Client: What is the target, and where is the site?

Consultant: It is the UPF0102 protein SAMN05660895_0294 from Thermoflavifilum, possibly just one domain of it. The site spans a helix, a strand, nearby loops and the C-terminal tail.

Client: The target sequence is: MAVHHQTGKEGEMLARQYLEKLGFEILHQNWRDEHREIDIIARKDKLLVFVEVKTRRGYRGGWPEYAIHAKKEADLLTAAQHYLEENPFEGEVRFDVIAIVFDARQQPHVHHIPDALQ

My starting nanobody, numbered sequentially along its chain, is: QVQLQESGGGLVQAGGSLRLSCAASGNISSRDVFGWYRQAPGKEREFVAGIGRIRAIYADSVKGRFTISRDNAKNTVYLQMNSLKPEDTAVYYCAALILRLPKFYWGQGTQVTVSS

Backbone model:
Amino acid sequence: MAVHHQTGKEGEMLARQYLEKLGFEILHQNWRDEHREIDIIARKDKLLVFVEVKTRRGYRGGWPEYAIHAKKEADLLTAAQHYLEENPFEGEVRFDVIAIVFDARQQPHVHHIPDALQ
Amino acid sequence: QVQLQESGGGLVQAGGSLRLSCAASGNISSRDVFGWYRQAPGKEREFVAGIGRIRAIYADSVKGRFTISRDNAKNTVYLQMNSLKPEDTAVYYCAALILRLPKFYWGQGTQVTVSS
């Protein structure tokens, strides 16, 4: 229980830092829309990005599932719709995945998948 | 500016099929996201299916029965509804997320009624 909570929290922090290093401004973390949540909402210039963060801690290694789960995708689209109705934006929207994998030595590896809802 | 027009709704017996169409007009990219939502009497509008450039996603309640598809040459999105149940009775709305605005657009809705 505590290890999974800490891993997810570390993953979200690392994803935020990764985006900030790329020049994104973090607008929201864990933005809630009823039962739905968007992990990160960020902008850079005229690009608004809705981000799903996936985090895994493993001692054997292996690649995480990069695709967004179908139910999560439906929730993300609905939450993004509600966000845009409340927060008009002039520019373009994109949906991304950031996967954080901690290897056997507890070192994080960041994999950014832009435009993941193709 | 985008306009969406649904068609194909109607009355059908349980177990039957219907195909909804959504004709879209305006400046639309193949990367824009389309979807279907529905609203039953006394309930909130709920997600049914969505489609991006390639991938389709479905609500759990319709998986295996409904299929969303798009024809970019015609700017038209379809919802094939098979094995219909009375609980599928609702007004069905086409929706589009135009990524470059960005904005969600809604159609006027088409009634689907499934009799037992």

How are substitutions in the nanobody judged?

Consultant: Each variant is compared with the working design, the best so far. Structures and outcomes alike come from computation, with no assay behind them.

Client: True or false: with Leu99 to Asn in CDR3, the binder is predicted to bind less well.

Consultant: True. Leu99 rests against the target's Val93, and their backbones share a hydrogen bond. With Asn, no reliable pose emerges, perhaps because a polar amide suits that hydrophobic neighbor poorly. Leu stays.

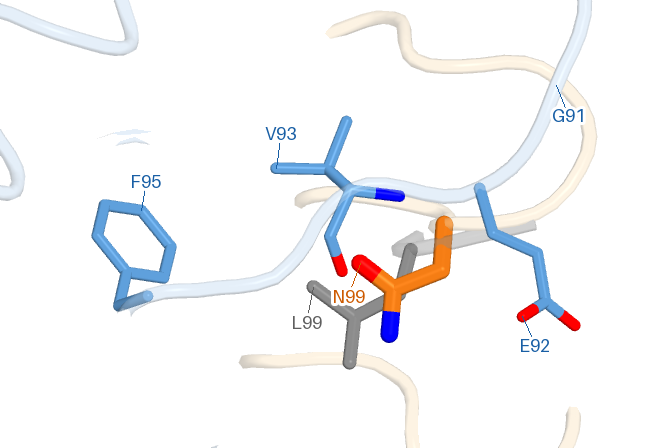
Leu99 to Asn near the target's Glu92, Val93 and Phe95, with the old side chain gray, the new one orange and target residues blue. The close-ups each come from a single predicted structure, whose polar contacts are dashed; the text counts only contacts that most of the models share.

Client: Is Arg55 to Ile, in CDR2, likely to make the binder stickier?

Consultant: Yes, likely stickier. Arg55 forms a salt bridge with the target's Glu73, and both touches Gln118 and bonds to its backbone. Ile trades these for contact with the target's Leu117, while the binder's Arg31 settles against Gln118. The hydrophobic contact seems worth more than the charge pair. This becomes the working design.

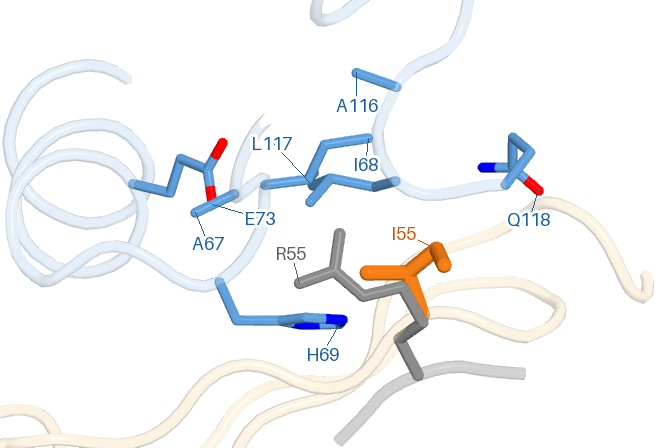
Arg55 to Ile near the target's Ile68, Glu73, Leu117 and Gln118.

Client: Does Leu99 to Ser weaken the interaction?

Consultant: Yes, it is predicted to weaken greatly, leaving no dependable pose. Ser is probably too small and polar to cover the target's Val93 as Leu does.

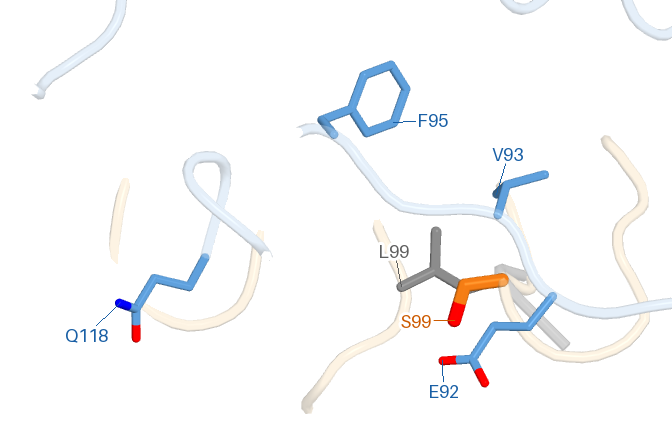
Leu99 to Ser near the target's Glu92, Val93 and Phe95.

Client: For Arg53 to Phe in CDR2, is predicted binding stronger or weaker?

Consultant: Weaker. Both residues touch the target's Gln118 and hydrogen-bond to it through their backbone, so the contacts don't explain the drop. Arg stays.

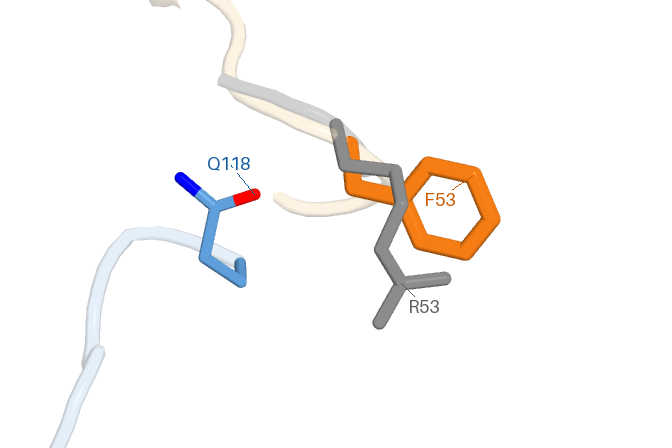
Arg53 to Phe beside the target's Gln118.

Client: Would Phe104 to Thr, in CDR3, make the binder better?

Consultant: Probably not; it looks far worse in the prediction. Phe104 lies against Gln81 on the target's helix, and with Thr the complex has no trustworthy arrangement. A small polar side chain presumably cannot replace the ring's broad surface.

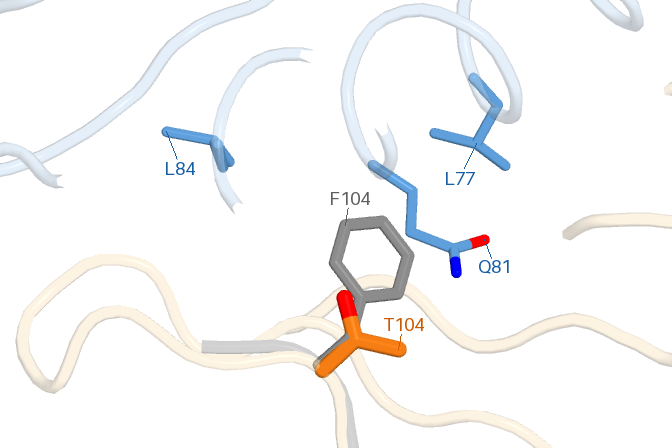
Phe104 to Thr, overlaid on the working design's pose, near the target's Leu77, Gln81 and Leu84.

Client: True or false: Pro102 to Ala, in CDR3, lowers predicted binding.

Consultant: False; it is predicted to bind better. Pro102 touches the target's Leu84, Phe89 and Val93. Ala keeps only Phe89 of these, but adds a backbone hydrogen bond with the target's Gly91. Unlike proline, alanine has a backbone NH to donate, which may account for the gain. Ala102 joins Ile55 in the working design.

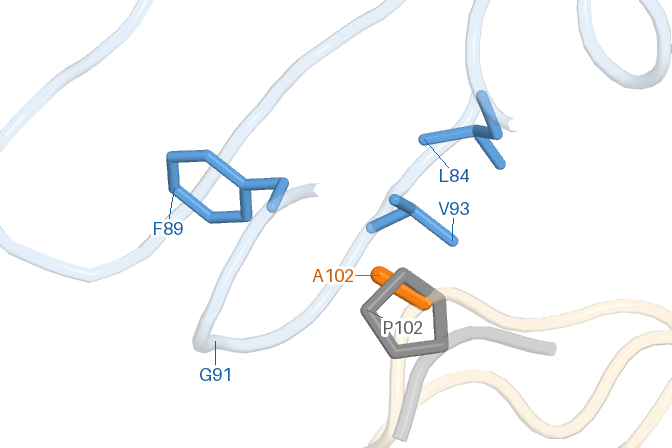
Pro102 to Ala among the target's Leu84, Phe89, Gly91 and Val93.

Client: Is Leu101 to Glu, next door, likely to make it stickier?

Consultant: No, likely unchanged. Either residue only grazes the target's Phe89 and Gly91, which may be why a charge is tolerated. The binder's Ala102 picks up contact with the target's Val93, to no clear benefit. Leu stays.

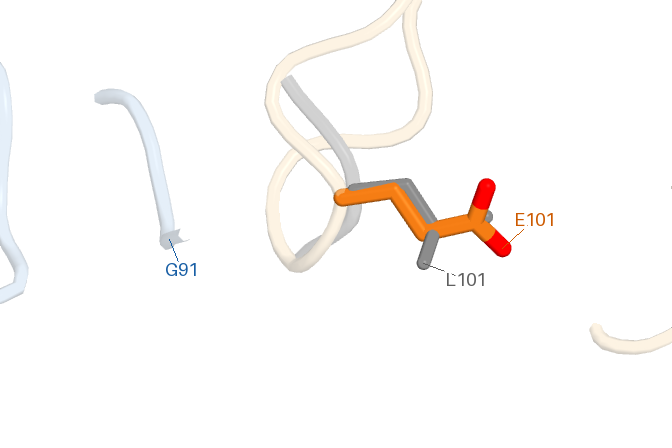
Leu101 to Glu beside the target's Gly91.

Client: With Ala102 in place, does Leu99 to Ser weaken the interaction?

Consultant: Yes, the modelled interaction weakens, though this time a pose holds. Ser keeps the backbone bond to the target's Val93 but loses Leu's snug contact with it, suggesting that the side chain matters in its own right. The binder's Ile55 also swaps the target's Leu117 for a backbone bond with Gln118.

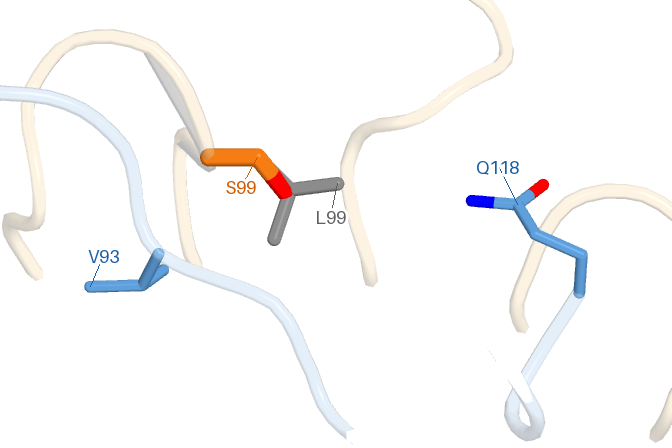
Leu99 to Ser with the target's Val93 and Gln118.

Client: Pick the word for predicted binding with Arg100 to Glu, in CDR3: stronger or weaker?

Consultant: Weaker. Arg100 lies along the target's Glu92 and forms a salt bridge with it. Glu hardly reaches Gly91 or Glu92, plausibly because like charges repel. Elsewhere, the binder gains contacts with the target's Leu77 and Val93 but loses others with Leu117 and Gln118. Arg stays.

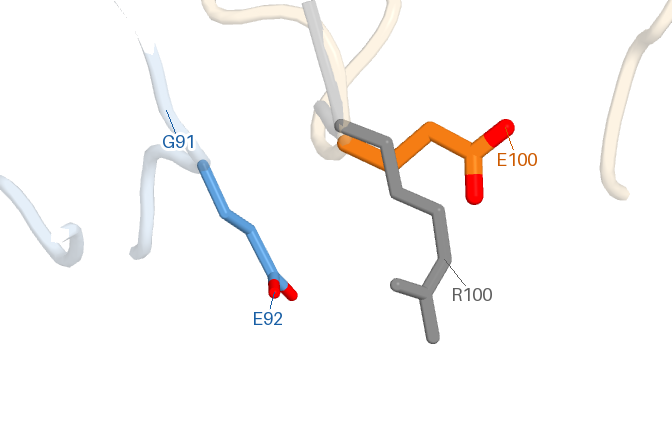
Arg100 to Glu beside the target's Gly91 and Glu92.

Client: Would Ala102 to Leu improve the binder?

Consultant: Probably not; the prediction is far worse, with no convincing pose. Ala sits against the target's Phe89 while bonding to Gly91's backbone. Leu could make that bond too, so its bulk is the likelier problem.

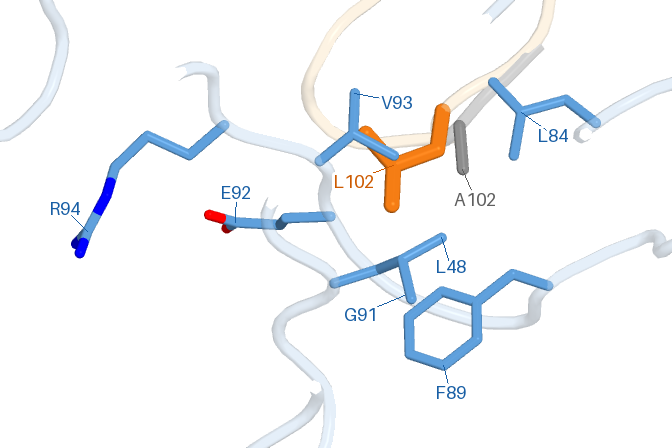
Ala102 to Leu, overlaid on the working design's pose, near the target's Leu84, Phe89, Gly91 and Val93.

Client: True or false: with Ile54 to Thr, in CDR2, predicted binding falls.

Consultant: False; it is expected to bind about as well. Ile54 just brushes the target's Gln118, whereas Thr hydrogen-bonds to that residue's backbone. The new bond may merely replace one with water. Ile stays.

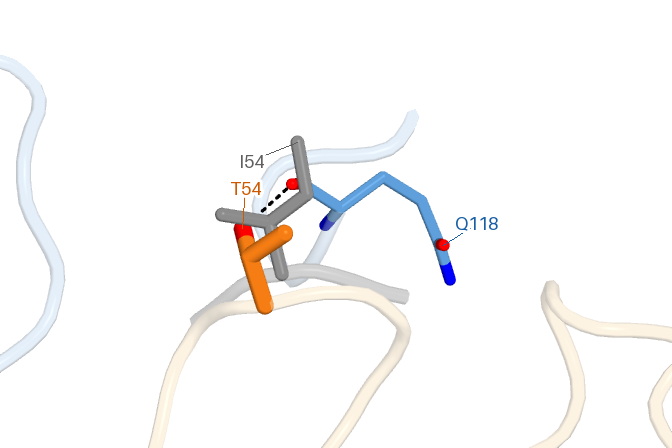
Ile54 to Thr beside the target's Gln118.

Client: Is Phe104 to His likely to make the binder stickier?

Consultant: No, likely far less sticky. In the working design, Phe104 covers the target's Gln81 and Leu84; with His, the prediction finds no secure placement. A ring alone seems insufficient when it is smaller and more polar.

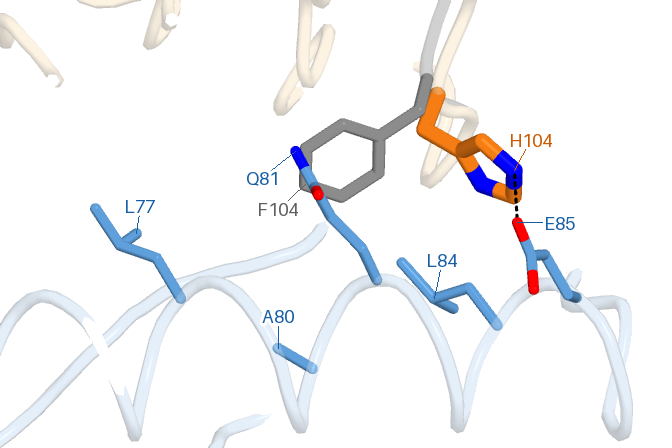
Phe104 to His near the target's Leu77, Gln81, Leu84 and Glu85.

Client: Does Arg31 to His, in CDR1, weaken the interaction?

Consultant: Yes, severely, by prediction. Arg31 makes a salt bridge with the target's Asp115 and bonds to Gln118 through its own backbone. His, shorter and mostly uncharged, scarcely meets Asp115, so the lost charge pair is a likely cause. The binder's CDR2 also rearranges its bonds to Gln118 and loses contact with the target's Leu117.

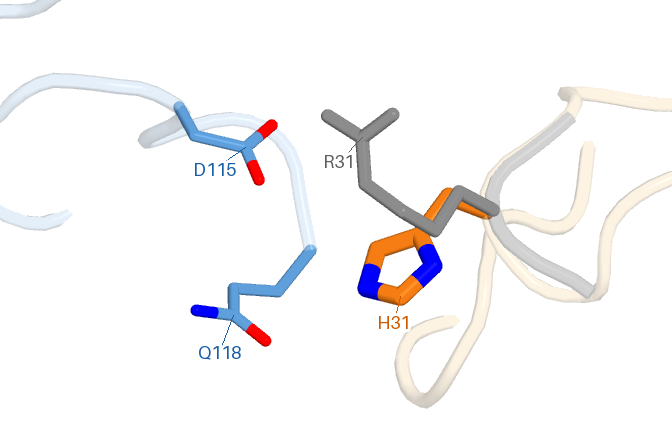
Arg31 to His near the target's Asp115 and Gln118.

Client: Stronger or weaker in the prediction: Phe104 to Val?

Consultant: Weaker. Val still touches the target's Gln81 and Leu84, and the binder's Tyr37 and Val33 gain contacts with Gln81 and Leu77 respectively. However, the binder's Arg31 and Arg53 lose their bonds to the target's Gln118, and Ile55 leaves Leu117. Val's nonpolar surface may preserve a pose that Thr and His cannot, while being too small to match Phe. Phe stays.

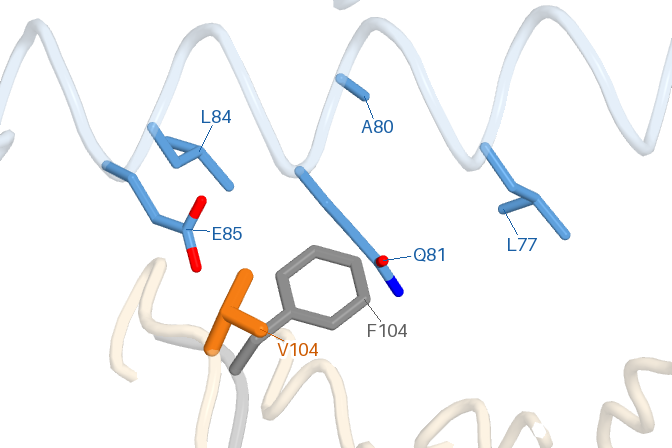
Phe104 to Val near the target's Leu77, Gln81 and Leu84.

Client: Would Val33 to Ile, in CDR1, make the binder better?

Consultant: Probably, yes, going by the prediction. Val33 only skims the target's Leu77 and Gln118. Ile, one carbon larger, nestles against Leu77, Phe95 and Leu117, apparently filling a hydrophobic hollow. The binder's Ile54 and Ile55 also gain backbone bonds with Gln118. Ile33 enters the working design.

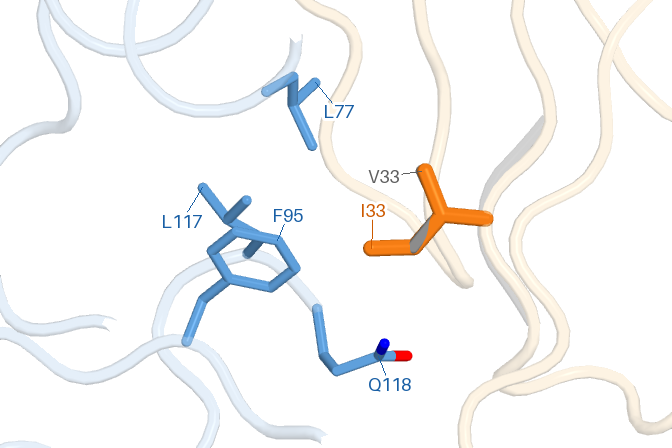
Val33 to Ile among the target's Leu77, Phe95, Leu117 and Gln118.

Client: True or false: Leu97 to Lys, in CDR3, reduces predicted binding.

Consultant: True, and by a lot. Leu97 sits against the target's Val93 and Phe95. With Lys, the binder docks differently, and the new side chain meets the target's Ala74 and forms a salt bridge with Asp75. Burying a charge in the original hydrophobic spot is probably too costly. Leu stays.

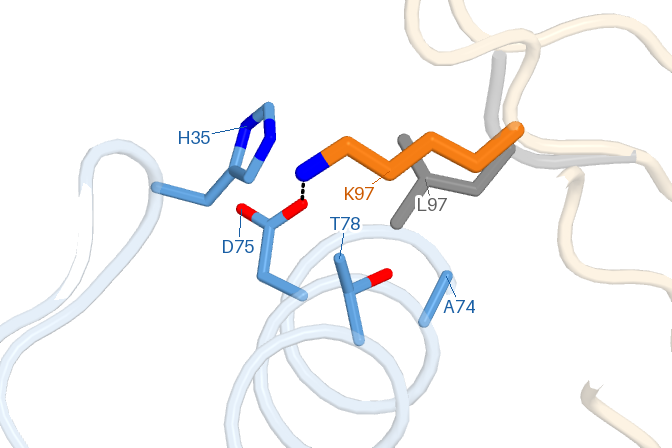
Leu97 to Lys, with the working design overlaid on the variant's pose, near the target's Ala74, Asp75 and Thr78.

Client: Which design comes out best?

Consultant: The one combining Arg55 to Ile, Pro102 to Ala and Val33 to Ile. It is predicted to bind far better than the start, with a confidently modelled interface.

Its sequence is: QVQLQESGGGLVQAGGSLRLSCAASGNISSRDIFGWYRQAPGKEREFVAGIGRIIAIYADSVKGRFTISRDNAKNTVYLQMNSLKPEDTAVYYCAALILRLAKFYWGQGTQVTVSS

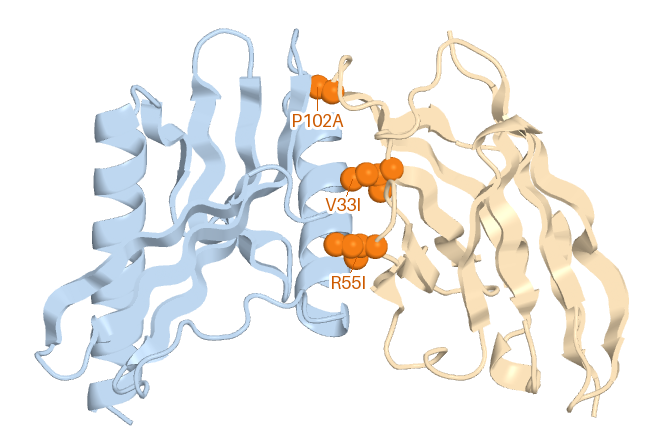
The whole final complex, with the target pale blue, the binder pale orange and the side chains that differ from the start as orange spheres.

Client: What does this target want from a binder?

Consultant: The predictions favor nonpolar side chains of the right size. The binder's Ile33 reaches the target's Leu77, Phe95 and Leu117, and its Ile55 meets Ile68 and Leu117. Its Leu97 and Leu99 cover the strand bearing Val93, while Phe104 covers Gln81 and Leu84 on the helix. Position 102 does best with a small residue able to bond to the target's Gly91 backbone.

Around that core, they favor arginine at binder positions 31 and 100, facing the target's Asp115 and Glu92, and at 53 for less obvious reasons. Binder positions 54 and 101 each tolerate the one polar replacement tried.

The things to avoid are polar or charged residues at 97, 99 and 104, a smaller side chain at 104, bulk at 102 and a negative charge at 100. An added hydrogen bond or salt bridge does not by itself promise better predicted binding, especially when it costs hydrophobic contact.